The target is an Rrf2 family transcriptional regulator from Bacteria candidate phyla.

Target sequence: MFLTRRSDYGLQAVFALARSSGFVSAKQIAQERNLPAAFVKKLLQKLCRAGLVKASVGKQGGYRLARAPEKISIRELLQALEGDLAPVSCLARDHRCDLADGCTTQHIWAQIDHKIQEALESISLKDIL

Starting minibinder: SRKEEEEDDDDAGLKKVSRKLKKFFKELDALMEEAADTMDPEEVEKMKKYVKTYKKQFDKLRNILIRIREKRDDA

Every structure and binding change here is predicted by computation, not observed in an experiment.

## Mutant 1: V17A, L28D, R69L

We begin with mutations in both binder helices. Val17 rests on the target's Ile123 and Leu28 on its Ile112, while Arg69 lies against Phe15 and Leu129 and hydrogen-bonds to the backbone of Ile128 and Leu129. Together, the mutations are predicted to make the binder less potent than the starting design, which remains our working design.

Ala17 still reaches Ile123, but Asp28 finds no stable partner, and Leu69 keeps only Phe15. Lost packing and lost hydrogen bonds could both contribute.

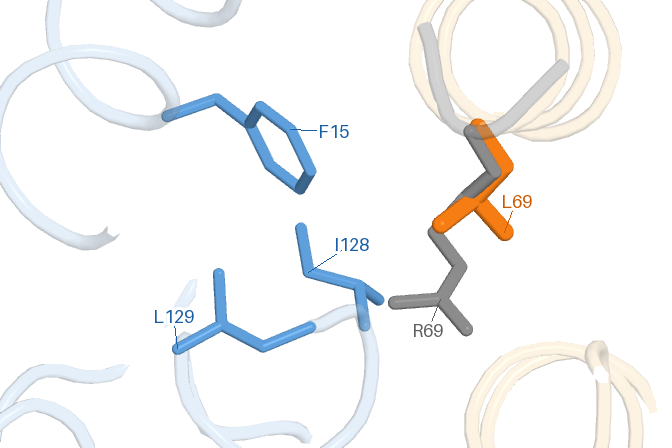
R69L beside the target's Phe15, Ile128 and Leu129, with the old side chain gray, the new one orange and target residues blue. Dashes in these pictures mark polar contacts in a single prediction; the text goes by what most predictions agree on, which may be fewer bonds.

## Mutant 2: T53Q

Thr53, in the binder's second helix, has no lasting contact with the target. In silico, the T53Q mutant's affinity is about on par with the working design's, so we keep threonine. The longer glutamine only grazes the target's Phe2, probably too lightly to matter.

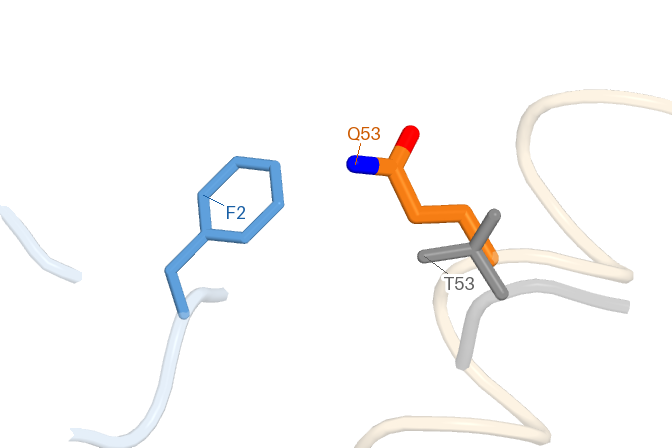
T53Q near the target's Phe2.

## Mutant 3: I68N

Late in that helix, Ile68 nestles against the target's Leu11, Gln12 and Phe15. With I68N present, the binder's predicted hold stays about the same, and the mutation is left behind. Asparagine retains only Phe15, so the other packing here seems to contribute little.

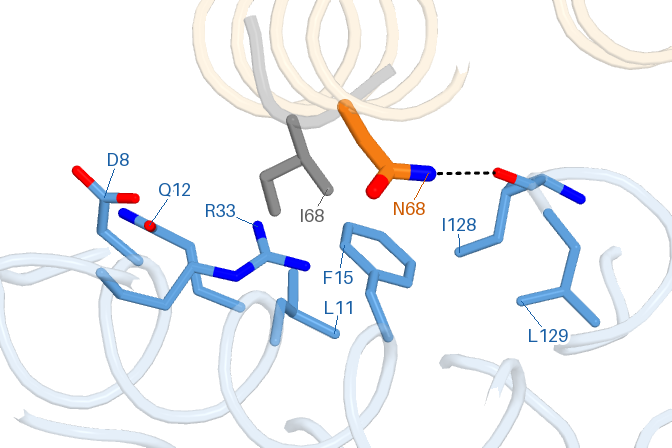
I68N among target residues including Leu11, Gln12 and Phe15.

## Mutant 4: Q57F

Gln57, in the second helix, touches the target's Met1 and Phe2 and hydrogen-bonds to its Leu3 backbone. In the Q57F mutant, modelled recognition of the target improves, and this becomes the working design.

The ring gives up the hydrogen bond but settles against Phe2, Leu3, Leu78 and Leu120. Covering those nonpolar side chains plausibly repays the loss in this setting.

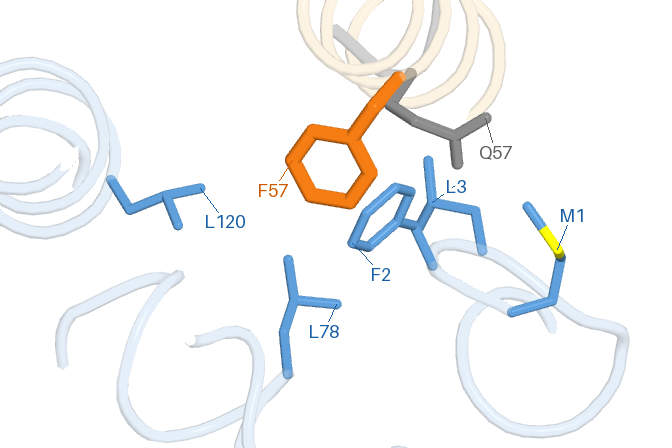
Q57F with the target's Met1, Phe2, Leu3, Leu78 and Leu120.

## Mutant 5: R69L

Now take R69L alone. The binder's Arg69 currently leans on the target's Ile128 and Leu129 and hydrogen-bonds to the Leu129 backbone. The predicted effect is weaker binding, so arginine stays.

Leucine touches only Phe15, and its side chain cannot donate a hydrogen bond. Arginine's reach and polar tip likely help secure the end of the target chain.

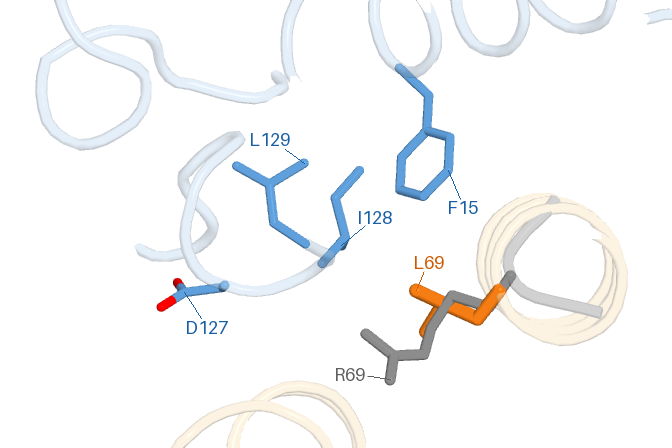
R69L with the target's Phe15, Asp127, Ile128 and Leu129.

## Mutant 6: V51Y

Val51, in the second helix, sits against the target's Ile112. According to the prediction, the V51Y mutant binds far worse than the working design, and we drop it.

Tyrosine makes no consistent target contact. Nearby, the binder's Tyr50 loses Ile112 and its hydrogen bond to Asp113, and Glu43 loses its bond to Trp109. The ring is probably too bulky, unsettling its neighbours.

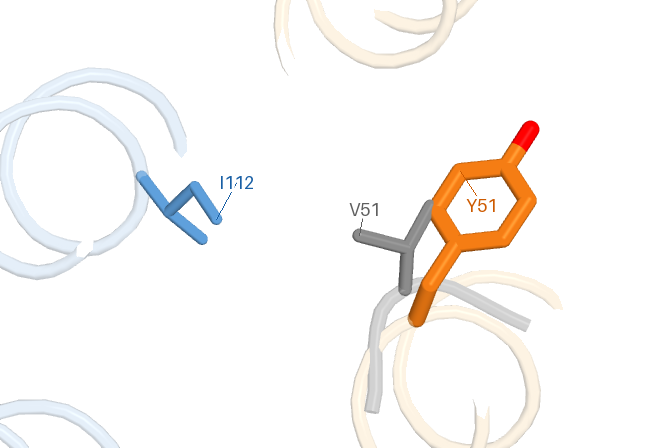
V51Y beside the target's Ile112.

## Mutant 7: L28A

From the first helix, Leu28 also meets the target's Ile112. L28A is expected to leave the binder far less potent than the working design, so leucine stays.

Alanine falls short of the target, and the binder's Phe24 and Lys20 lose their contacts with Ala119 and the Ser122 backbone. Leucine's bulk may support this whole stretch of the interface.

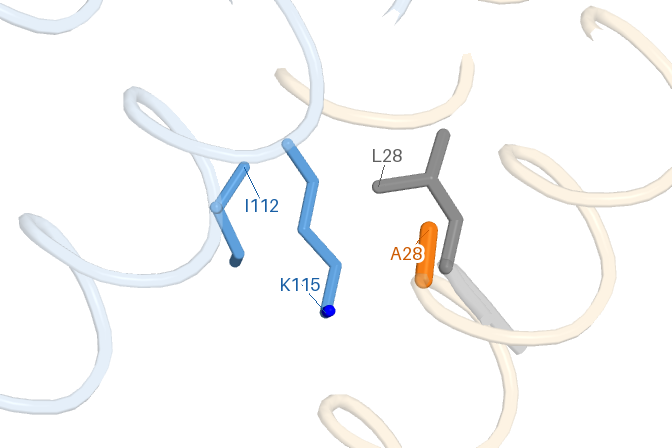
L28A near the target's Ile112 and Lys115.

## Mutant 8: T38V, E43H, I64L

Thr38, closing the first helix, brushes the target's Ile108. In the second, Glu43 touches Thr105 and hydrogen-bonds to Trp109, and Ile64 contacts Leu3 and Asp8. Computed affinity declines relative to the working design, and none of these is kept.

Val38 only skims Thr104 and Ile108, His43 moves to Leu99, and Leu64 keeps just Asp8. The lost tryptophan bond is one suspect, but we cannot separate the mutations.

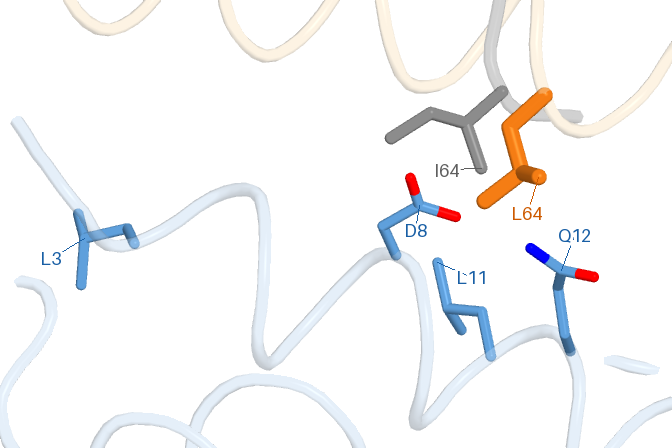
I64L with the target's Leu3, Asp8, Leu11 and Gln12.

## Mutant 9: K20Y, F57Y, F58M

Lys20, in the first helix, hydrogen-bonds to the target's Ser122 backbone and pairs with Asp127. Phe57 occupies its nonpolar patch, and Phe58 covers the target's Ile116, Ala119 and Leu120. With these mutations, the modelled hold loosens sharply, and the working design stands.

Tyr20 merely rests on Ser122, Tyr57 loses Leu120, and Met58 keeps only Leu120. The cost may come from both lost polar links and thinner packing.

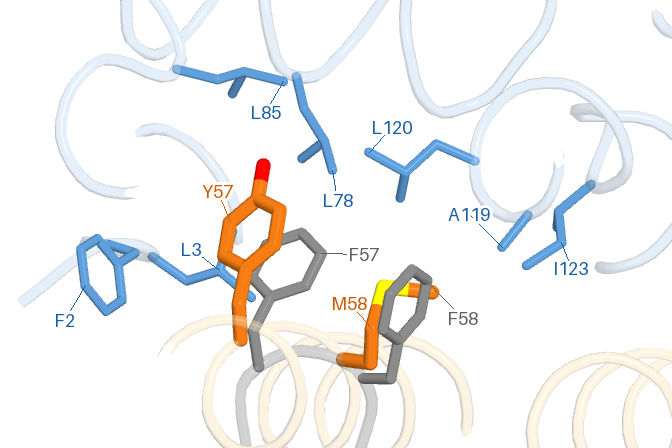
F57Y and F58M among target residues including Phe2, Leu3, Leu78, Ala119 and Leu120.

## Mutant 10: Y54F

Tyr54, midway along the second helix, lies on the target's Ile116, and Y54F removes only its hydroxyl. Predicted recognition is far poorer than in the working design, so we keep tyrosine.

Phenylalanine still touches Ile116, though the binder's Glu27, Tyr50 and Phe58 each lose a contact. The hydroxyl bonded to the target's Leu85 backbone in the starting design, so a polar tip may matter, but the contacts do not fully explain so large a drop.

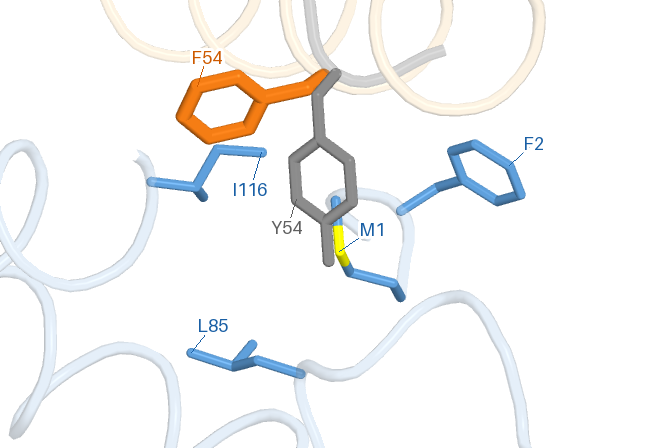
Y54F with the target's Met1, Phe2, Leu85 and Ile116.

## Mutant 11: R67H

Arg67, late in the second helix, forms a salt bridge with the target's Asp8. What R67H does to binding, in the model, is weaken it, and arginine stays.

Histidine holds no stable contact, and the binder shifts on the target. Shorter and mostly uncharged, it probably cannot replace the ion pair.

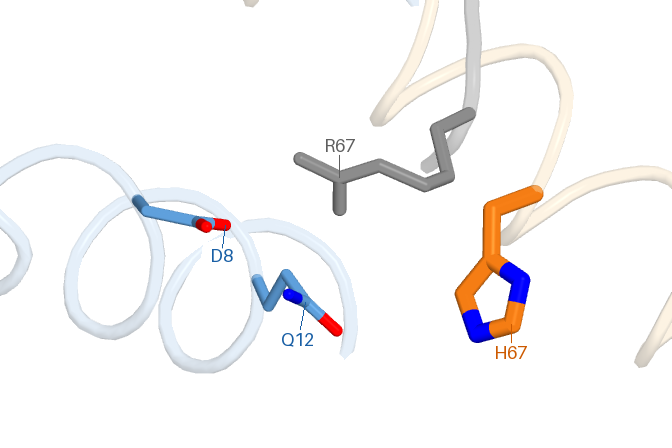
R67H near the target's Asp8 and Gln12.

## Mutant 12: K20N, K60I, L61Y

Lys20 holds the target's Ser122 and Asp127. In the second helix, Lys60 grazes Leu3, and Leu61 meets Leu3 and Ile74. The prediction has this mutant binding worse than the working design, and we set it aside.

Asn20 lets go, and Ile60 touches Asp8. Tyr61 reaches Leu11, Phe15 and Ile123 and hydrogen-bonds to Asp127 and the Ser124 backbone. But the binder repositions, its Val17, Ala35 and Ile64 lose contacts, and the gains apparently fail to compensate.

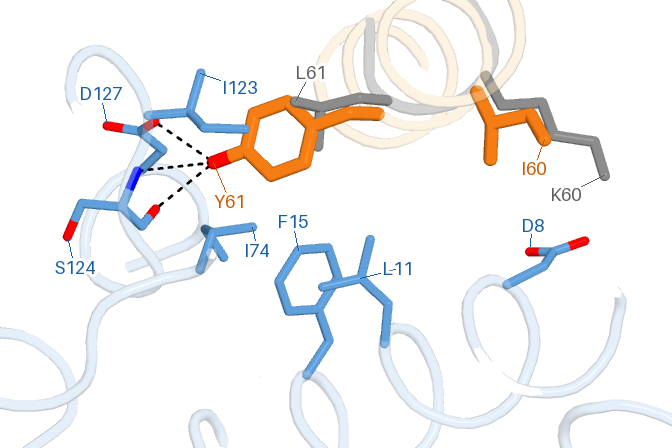
L61Y and K60I, with the old binder laid onto the new pose, near target residues including Asp8, Leu11, Phe15, Ile123 and Asp127.

## Mutant 13: K20R, M47V, F58L

These mutations replace Lys20, partner of the target's Ser122 and Asp127; Phe58, on its Ile116, Ala119 and Leu120; and the second helix's Met47, spanning its Ile108, Trp109 and Ile112. They are predicted to render the binder far less potent, so the working design is unchanged.

Arg20 bonds to Ser122 but loses the salt bridge, Val47 misses Ile112, and Leu58 keeps only Ile116. The smaller side chains may leave the nonpolar surface underfilled, though no mutation is tested alone.

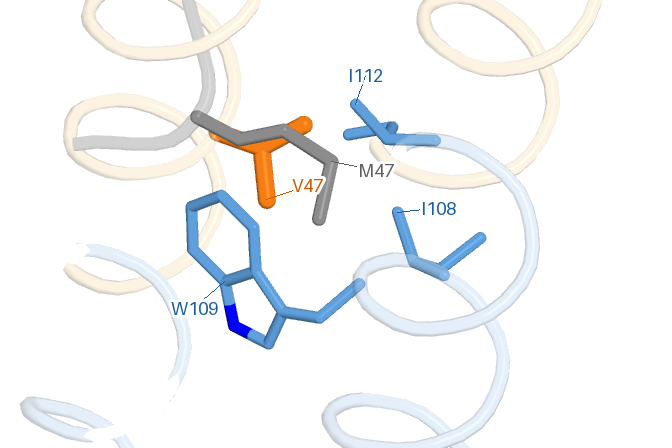
M47V against the target's Ile108, Trp109 and Ile112.

## Mutant 14: M39V

Met39, in the loop between the binder's helices, touches the target's Thr105 and Ile108. In silico, the M39V mutant's affinity improves, and it becomes the working design.

Valine keeps only Thr105, but the binder's Met32 now reaches Ile112, Lys46 reaches Trp109, and Met47 reaches Thr105. A compact loop residue may let both helices settle closer.

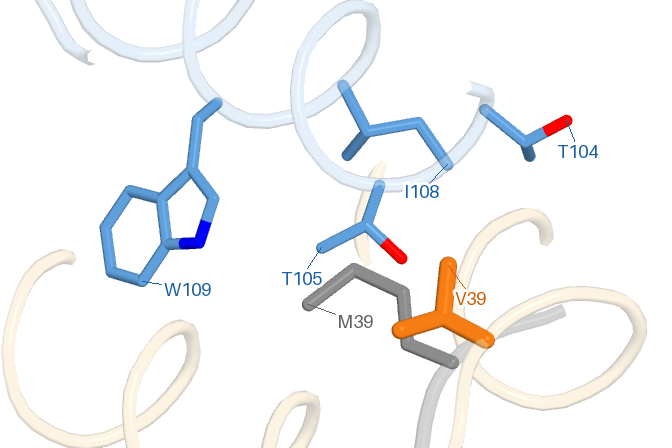
M39V with the target's Thr104, Thr105, Ile108 and Trp109.

## Mutant 15: L28E, I64V, R69S

The binder's Leu28 contacts the target's Ile112, Ile64 touches Leu3 and Asp8, and Arg69 bonds to the Leu129 backbone. With these mutations present, the hold is expected to loosen, and we keep none.

Val64 preserves its contacts, but Glu28 turns to Lys115, and Ser69 only brushes Phe15 and Ile128. Since replacing Leu28 or Arg69 alone also lowered predicted binding, these are the likelier causes.

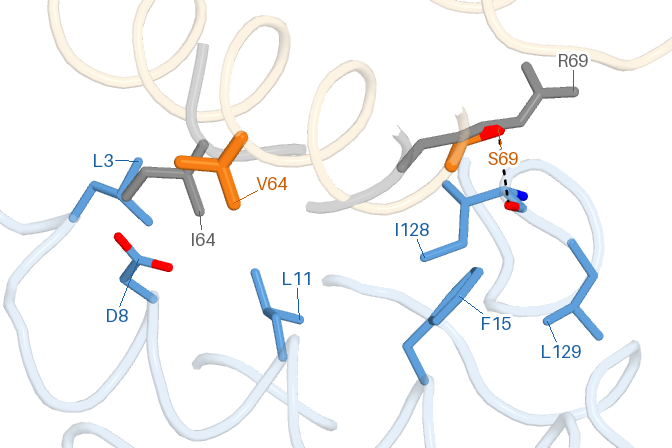
I64V and R69S among target residues including Leu3, Asp8, Phe15, Ile128 and Leu129.

## Mutant 16: Y54E, F57Q, L65F

Along the second helix, Tyr54 touches the target's Ile116 and now bonds to its Pro87 backbone. Phe57 covers Leu3, Leu78 and Leu120, and Leu65 touches Ile128. Computed recognition improves over the working design, and all these mutations go forward.

Glu54 keeps Ile116 and hydrogen-bonds to the Met1 backbone, while the restored Gln57 again bonds to the Leu3 backbone. Phe65 spreads across Ile74, Ile123 and Ile128. Polar links to the start of the target chain, together with broader packing, may outweigh losing the ring at 57, but we cannot credit any single mutation.

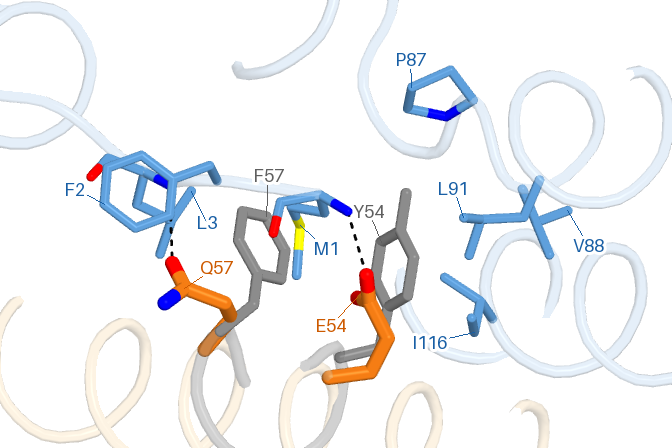
F57Q and Y54E near target residues including Met1, Phe2, Leu3, Pro87 and Ile116.

## Mutant 17: E34L, T53Q, R72E

Glu34, in the first helix, skims the target's Ile108 and Gln111, while the binder's Thr53 and its tail residue Arg72 have no lasting contact. The predicted effect is to leave binding about as it is, so the working design stays.

Leu34 and Gln53 do not engage the target. Glu72 touches Phe15 and Arg19 and forms a salt bridge with Arg33, but such a peripheral pair may be worth little.

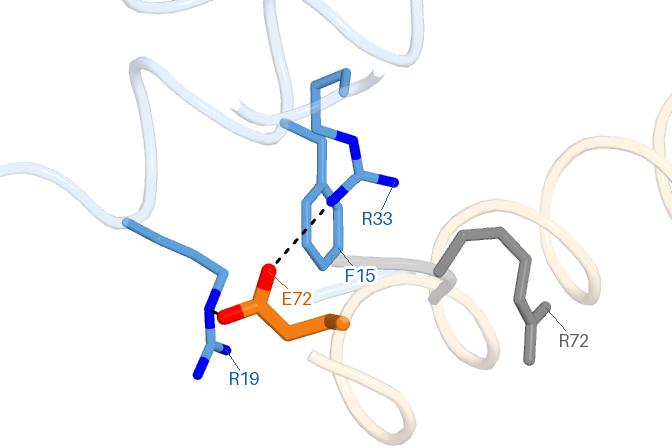
R72E, with the old binder laid onto the new pose, near the target's Phe15, Arg19 and Arg33.

## What this target wants

The best design is mutant 16, which differs from the start by M39V, Y54E and L65F. It is predicted to bind far better than the start, with a confidently modelled interface.

Final sequence: SRKEEEEDDDDAGLKKVSRKLKKFFKELDALMEEAADTVDPEEVEKMKKYVKTEKKQFDKLRNIFIRIREKRDDA

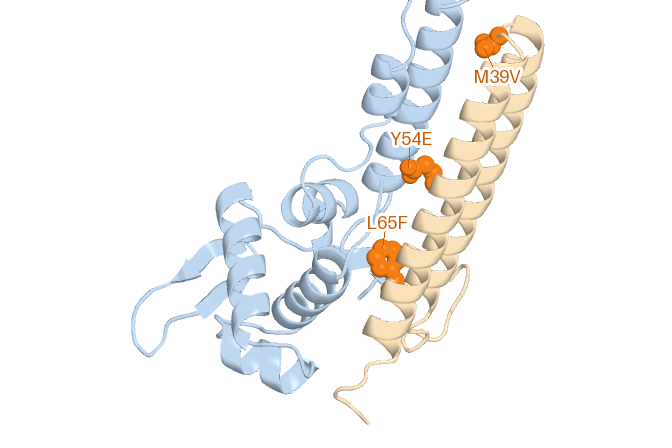
The final complex, with the target pale blue, the binder pale orange and side chains that differ from the start as orange spheres.

The predictions favor nonpolar coverage of the target's helical face from Ile108 to Leu120, supplied by the binder's Phe24, Leu28, Leu31, Met47, Tyr50 and Phe58. They favor compact valines at 39 and 51, and the best combination puts a ring at 65 against the target's Ile74, Ile123 and Ile128.

Around that core, they favor long, positively charged side chains: Arg67 for the target's Asp8, Arg69 for its Leu129 backbone and, less certainly, Lys20 for its Ser122. Position 54 seems to need a hydrogen-bonding tip. Position 57 can use phenylalanine for packing or, alongside Glu54 and Phe65, glutamine for backbone bonding.

The models disfavor shrinking Leu28, enlarging Val51, stripping the polar group from 54, and replacing Arg67 or Arg69 with shorter, neutral residues. The changes tried at binder positions 34, 53, 68 and 72 make little predicted difference.